Q: What is the target?

A: FlgC from Verrucomicrobiota, a rod protein of the flagellar basal body; this sequence may cover just one domain. The site is a largely helical surface where hydrophobic side chains lie among charged ones. All structures and outcomes here are computed, and none has been checked by experiment.

Q: Here are the sequences.

Target: MVEILSGIRTTASALTAERTRLDVIAENIANAQTTRGPDGGPYRRRVVVFETVLQNAVGRAGPGEAPAAVRVARIQTDPRPLLLVYRPGHPDADANGMVAMPNINVHEEMADLIAASRAYEANLAVVKNARAMAMQTLAIGKR

Starting binder: MFDPLERIFQLFMAFLRSNKSGNHSSAKSFARGVRRLFDRLEEEALDLDDDDDDRRRRRRRRR

Predicted structure:
Amino acid sequence: MVEILSGIRTTASALTAERTRLDVIAENIANAQTTRGPDGGPYRRRVVVFETVLQNAVGRAGPGEAPAAVRVARIQTDPRPLLLVYRPGHPDADANGMVAMPNINVHEEMADLIAASRAYEANLAVVKNARAMAMQTLAIGKR
Amino acid sequence: MFDPLERIFQLFMAFLRSNKSGNHSSAKSFARGVRRLFDRLEEEALDLDDDDDDRRRRRRRRR
């Protein structure tokens, strides 16, 4: 028996979680040079934490590999230290000419954005195909 | 059709050019651009544009 509707819900949950991740990565890239954010200090890299949520009645039964949904548990700050850069002419430089820069490597964030984009596209294709198959099944069944 | 990677690189290159000028508004433009890109991709792929025939007919009627 094919669990098409269960697979669609699991993949749709993953789409929502990945959209949040894409948005967070884009924000990190956009703020890679932000030395004075809204709180007055440097922007700190944000990280999305995912969690797995088992399906209700079916998933409680045990090791039967019930479809697991993924969702965002929280968005938290990357604990890695800020990057100190010598820029004595910078408006936010300290007495030693050092600027505390965000703990963001733009090249790594771009790689993550590309990977997350491809994962999102793949999940989108799964949902699109599953929806098309469900529509064909409904058309046959409604005769 | 459109390639999301090409658009991401275009957004990034525009962001880099604007960021050299120190303009804070370019940061919001990049993040917004990425969000809109994936809104469009989702809309196109998930057939949310089944209303597209309806929208085209509404536009024709509004003209």

How do they meet?

A: The binder's first helix lays Leu5, Ile8, Phe9, Phe12 and Phe15 across a patch including target Ile29, Met110, Leu113 and Ile114. Its second helix runs from target Ala30 past Arg19 and Tyr120 to Val127. Every edit is to the binder, and each round is compared with the working design, the best so far.

Q: What do Phe15Gly, Phe30Ala and Val34Arg do to the start?

A: Predicted binding is far weaker, and the binder cannot be placed reliably. Both phenylalanines covered target Ile29, and Val34 rested against target Ala26. Removing two rings and adding a bulky charge probably spoils this hydrophobic patch, though the three effects cannot be separated.

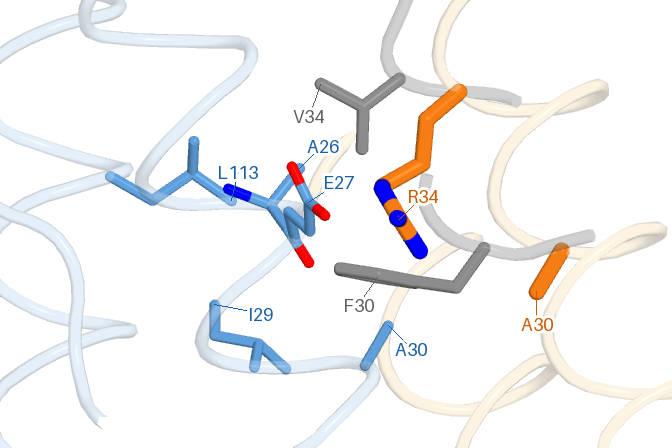
Phe30Ala and Val34Arg overlaid on the earlier pose near target Ala26 and Ile29, with old side chains gray, new ones orange and target residues blue. Only one of the repeated predictions is pictured each time, with dashes for its possible hydrogen bonds; the text goes by what most predictions agree on, which may be fewer bonds.

Q: How about Pro4His, Asp39Gln and Asp47Glu?

A: They come out behind in the prediction. His4 adds a hydrogen bond to target Glu121, but neutral Gln39 gives up the salt bridge to target Arg19, and Glu47 finds no lasting partner. Binder Asp3 also loses its bridge to target Arg118. The losses seem to outweigh the new bond.

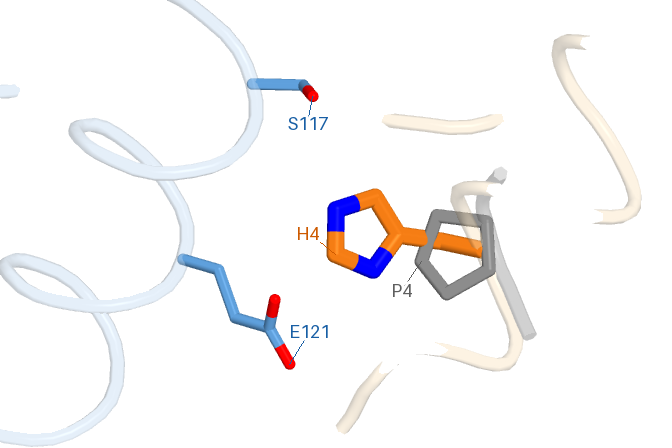
Pro4His beside target Ser117 and Glu121.

Q: And Leu5Phe, Arg35Lys and Glu42Lys?

A: Predicted affinity falls. Phe5 keeps target Ile114 but loses Arg118, while Lys35 preserves a backbone hydrogen bond with target Arg19. Glu42 had a salt bridge to that arginine and a hydrogen bond to target Tyr120; Lys42 merely leans on target Leu124. The charge reversal is a plausible cause.

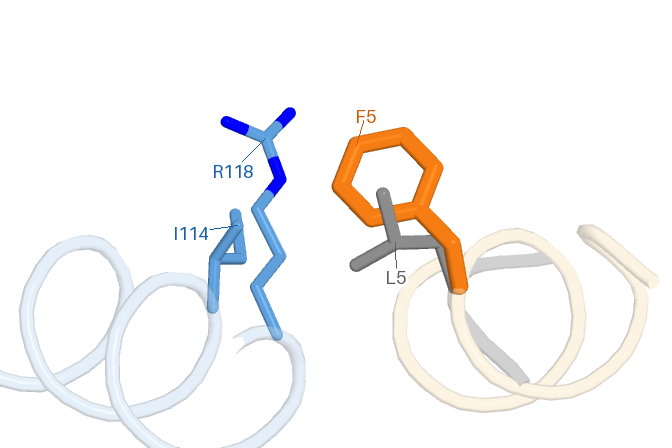
Leu5Phe with target Ile114 and Arg118.

Q: What happens with Phe15Tyr, Phe38Gln and Leu46Tyr?

A: The variant scores far below the working design, with no dependable pose. Phe38 sat among target Arg19, Leu22, Ser117 and Tyr120, a space that polar glutamine would probably fill poorly. The tyrosines also alter hydrophobic contacts, at target Ile29 and Ala30 for position 15 and at Leu124 and Val127 for position 46.

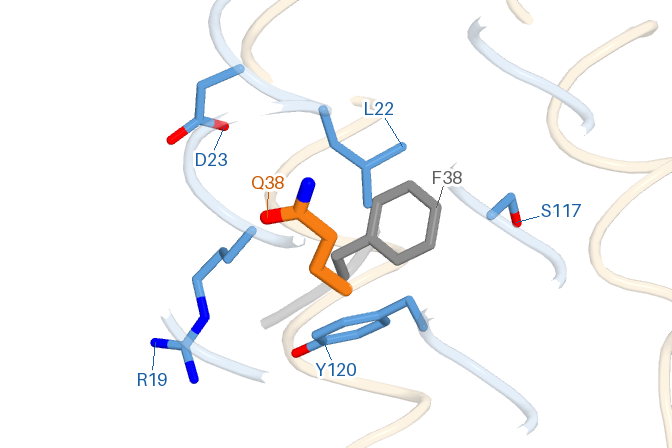
Phe38Gln among target Arg19, Leu22, Ser117 and Tyr120.

Q: Where do Ala27Leu, Arg35Gln and Leu46Thr land?

A: Behind in the prediction, and the pose is uncertain. Ala27 lay against target Ala30, where leucine may be too large, and threonine offers less surface than Leu46 did to target Leu124 and Val127. Whether Gln35 keeps the backbone bond with target Arg19 is unknown.

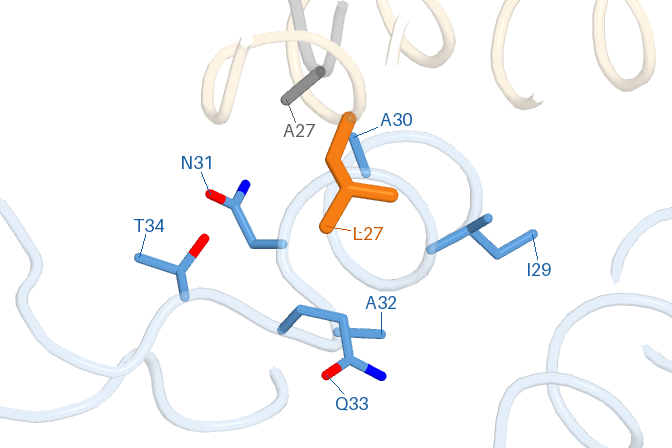
Ala27Leu overlaid on the earlier pose near target Ala30 and Gln33.

Q: What about Pro4Leu, Leu11Ala and Asp47Gly?

A: Predicted binding is weaker, again without a trustworthy placement. Pro4 touched target Glu121, Asp47 only grazed target Arg131, and Leu11 had no stable partner on the target. These modest contacts do not explain the drop.

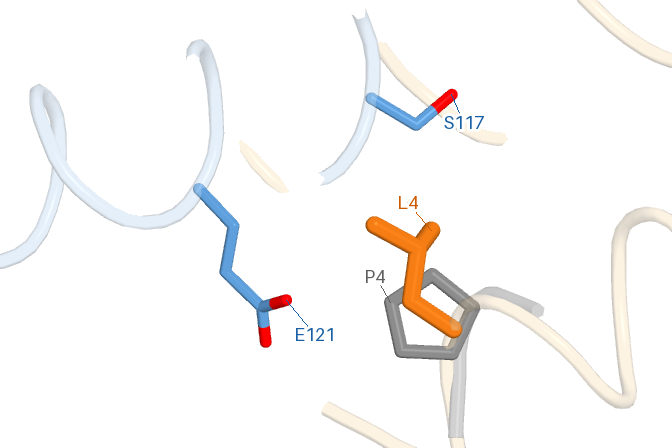
Pro4Leu near target Ser117 and Glu121.

Q: How do Leu5Arg, Ile8Leu and Asp47Gly fare?

A: Predicted affinity rises, and this becomes the working design. Arginine's long stem preserves the contacts of Leu5 with target Ile114 and Arg118, while its tip forms a salt bridge to target Glu121, despite the like charge nearby. Leu8 keeps target Leu113 and adds Ile114; Gly47 has no steady partner. Binder Phe12 gains target His107, though Asp3 loses its bridge and Leu41 loosens. The added contacts may explain the gain, but no edit is isolated.

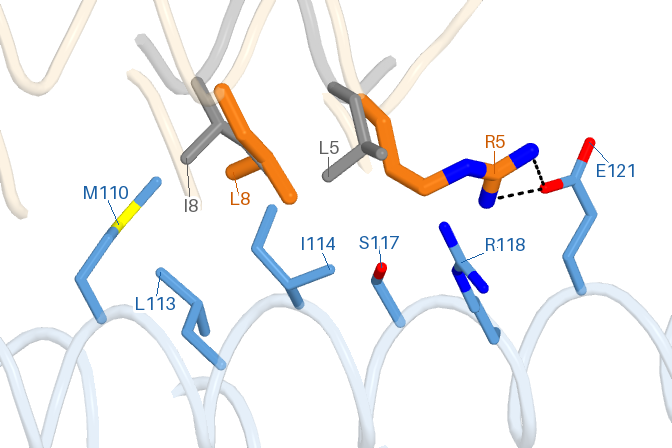
Leu5Arg and Ile8Leu with target Leu113, Ile114, Arg118 and Glu121.

Q: From there, what do Arg5Leu, Phe15Leu and Asp39Glu give?

A: A variant that scores below the working design. Restoring Leu5 removes the bridge to target Glu121, Leu15 holds target Ile29 but lets go of Ala30, and Glu39 loses the bridge to target Arg19. Any of these could contribute.

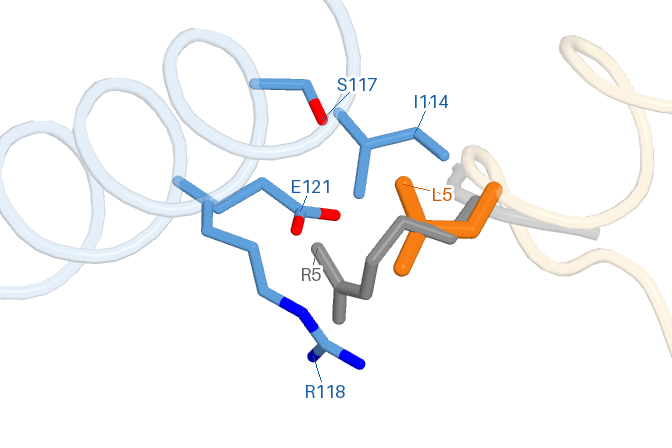
Arg5Leu with target Ile114, Arg118 and Glu121.

Q: And Asp39Glu with Ala45Leu and Asp54Lys?

A: Predicted affinity falls. Leu45 meets target Leu124 just as alanine did, and position 54 stays clear of the target. Glu39 only brushes target Arg19. With that bridge missing in both glutamate variants, side-chain length appears to matter here as well as charge.

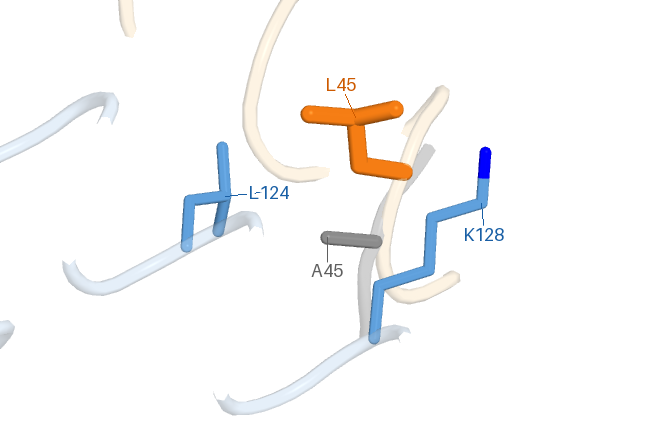
Ala45Leu near target Leu124 and Lys128.

Q: What comes of Pro4Leu, Leu11Ala and Leu41Ala?

A: They come out behind in the prediction. Leu4 touches target Glu121 as proline did, position 41 still just skims target Leu124, and binder Phe38 loses target Ser117. Position 11 remains off the interface, but Leu11 might support the binder's own fold; the contacts leave that open.

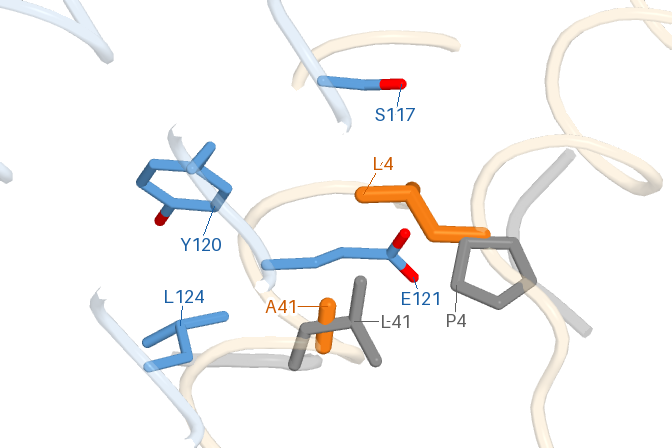
Pro4Leu and Leu41Ala with target Ser117, Glu121 and Leu124.

Q: How about Phe9His, Leu41Asn and Asp50Glu?

A: Predicted binding is weaker. His9 grazes target Met110, as Phe9 does in the working design, and position 50 remains unengaged. Asn41 makes only faint contact with target Tyr120, Glu121 and Leu124, while binder Arg5 slips off target Ile114. Asparagine may suit this partly hydrophobic spot poorly.

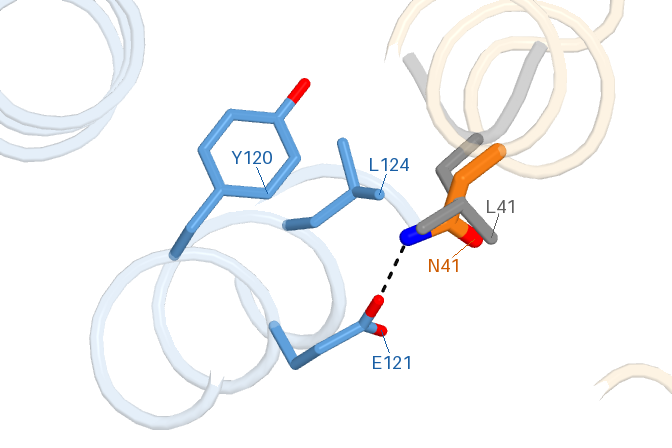
Leu41Asn near target Tyr120, Glu121 and Leu124.

Q: What do Leu8Phe, Asp39Ala and Asp54Leu do?

A: Predicted affinity falls sharply, and no reliable complex emerges. Leu8 fitted against target Leu113 and Ile114, where a rigid ring may be too bulky. Ala39 cannot form a salt bridge with target Arg19, and Asp54 had no target contact to lose.

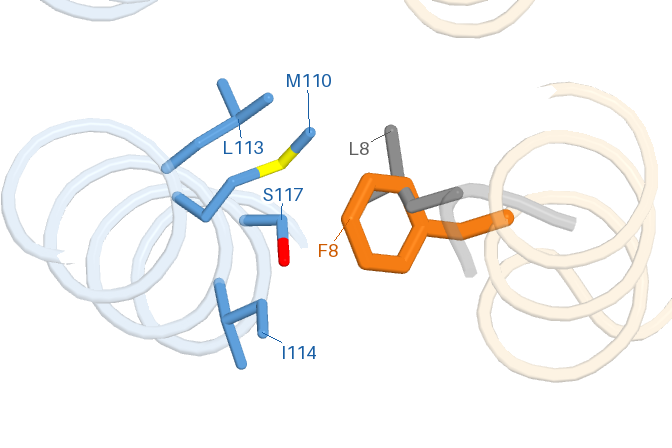
Leu8Phe among target Met110, Leu113, Ile114 and Ser117.

Q: And Leu8Phe with Ala27Ile and Phe38Tyr?

A: This scores far below the working design, with the pose unresolved. Leu8Phe appears in both large drops, which makes it a suspect. But Ile27 also adds bulk against target Ala30, and Tyr38 brings a hydroxyl into the space by target Leu22 and Tyr120.

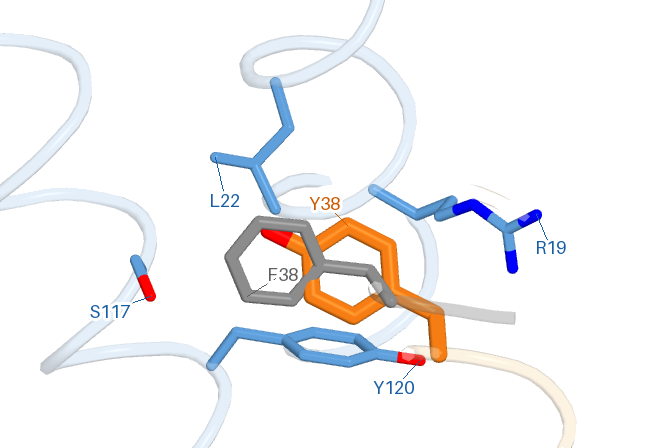
Phe38Tyr among target Arg19, Leu22, Ser117 and Tyr120.

Q: What happens with Phe9Glu, Ala27Gly and Arg35Asp?

A: The variant comes out ahead in the prediction and becomes the working design. Arg35 held a positive charge near target Arg19; Asp35 keeps the backbone bond and turns that repulsion into a salt bridge, although it lies near target Asp23. Glu9 lightly touches target Met110 and Ile114, and Gly27 eases away from target Ala30.

Binder Glu42 also engages target Tyr120, and Leu41 regains target Leu124. The charge swap is the likeliest explanation, though it is not tested alone. Arg5 loses its bridge to target Glu121, so that pairing seems dispensable.

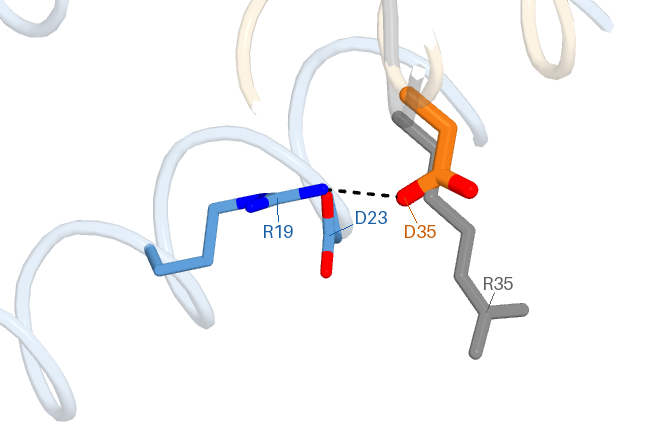
Arg35Asp with target Arg19 and Asp23.

Q: What about Met1Ser, Pro4Leu and Asn19Gln?

A: Predicted binding is stronger, and all three edits carry forward. Leu4 now reaches target Ser117 as well as Glu121. Position 1 stays free, binder Gln19 grazes target Gln33 as asparagine did, and Leu8 loses target Leu113. The wider reach of Leu4 may help, but its benefit is uncertain: both earlier variants containing it came out behind in the prediction, and both included Leu11Ala.

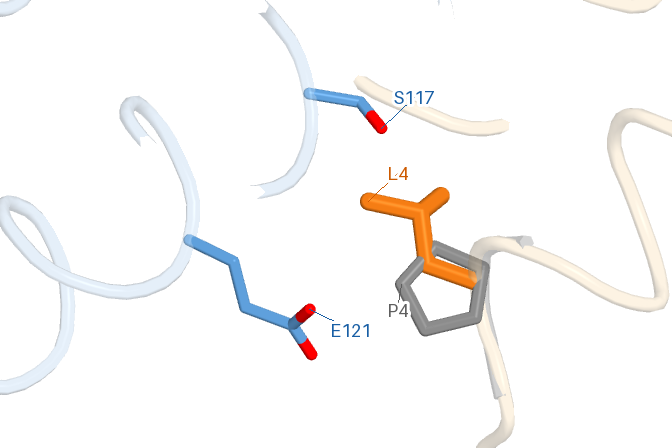
Pro4Leu beside target Ser117 and Glu121.

Q: How do Ser25Gly, Ala31Leu and Asp39Asn fare?

A: Predicted affinity is about level, so the working design stays. Where Ala31 only brushed target Ala30, leucine lies against target Ala26, Glu27 and Ala30. Asn39 trades the salt bridge with target Arg19 for a hydrogen bond, binder Asp35 loses its backbone bond there, and position 25 remains out of contact. Added packing may offset the reduced polar grip.

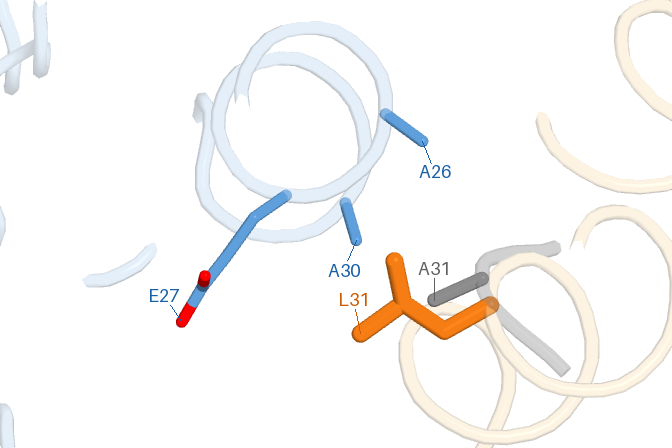
Ala31Leu with target Ala26, Glu27 and Ala30.

Q: And Arg5Pro, Glu42Ser and Leu46Asn?

A: They score below the working design. Pro5 scarcely reaches target Ile114 and may disturb its own helix. Ser42 loses the salt bridge to target Arg19 and the hydrogen bond to Tyr120. Asn46 gives up target Leu124 and Val127, along with a backbone bond to Arg131. Each loss is a plausible contributor.

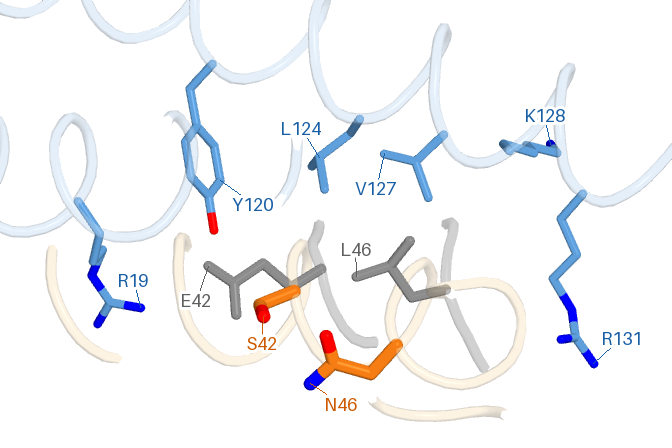
Leu46Asn and Glu42Ser with target Arg19, Tyr120, Leu124 and Val127.

Q: Which design is best overall?

A: The one carrying Met1Ser, Pro4Leu, Leu5Arg, Ile8Leu, Phe9Glu, Asn19Gln, Ala27Gly, Arg35Asp and Asp47Gly. Its predicted binding is far stronger than the start's, and its interface is modelled with confidence.

Final binder: SFDLRERLEQLFMAFLRSQKSGNHSSGKSFARGVDRLFDRLEEEALGLDDDDDDRRRRRRRRR

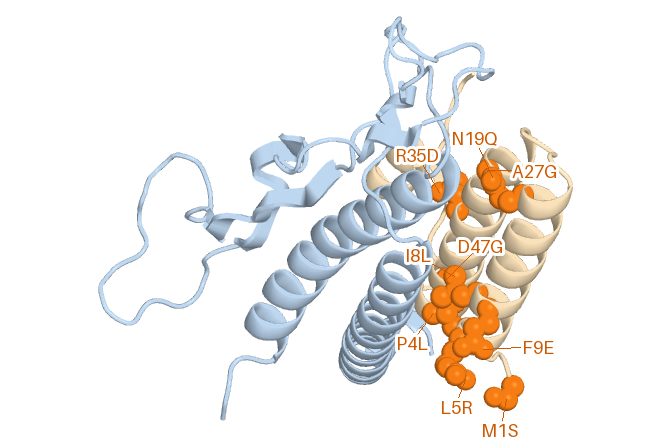
The final complex, with the target pale blue, the binder pale orange and side chains that differ from the start as orange spheres.

Q: What does this target want from a binder?

A: The predictions favor acidic side chains around target Arg19, supplied by binder Asp35, Asp39 and Glu42, within a broad hydrophobic interface. Binder Phe12, Phe15, Phe30 and Val34 cover the patch around target Ala26, Ile29 and Met110, and Phe38 sits by target Leu22 and Tyr120. Binder Leu41, Ala45 and Leu46 gather at target Leu124, while Leu4 and Arg5 extend the interface to target Ser117, Glu121 and Ile114.

They disfavor positive charge near target Arg19, glutamate at binder position 39, a ring at 8, bulk at 27, polar replacements at 38, 41 or 46, and trimming Leu11, Phe15 or Phe30. Since the edits always come in groups, each preference remains an inference.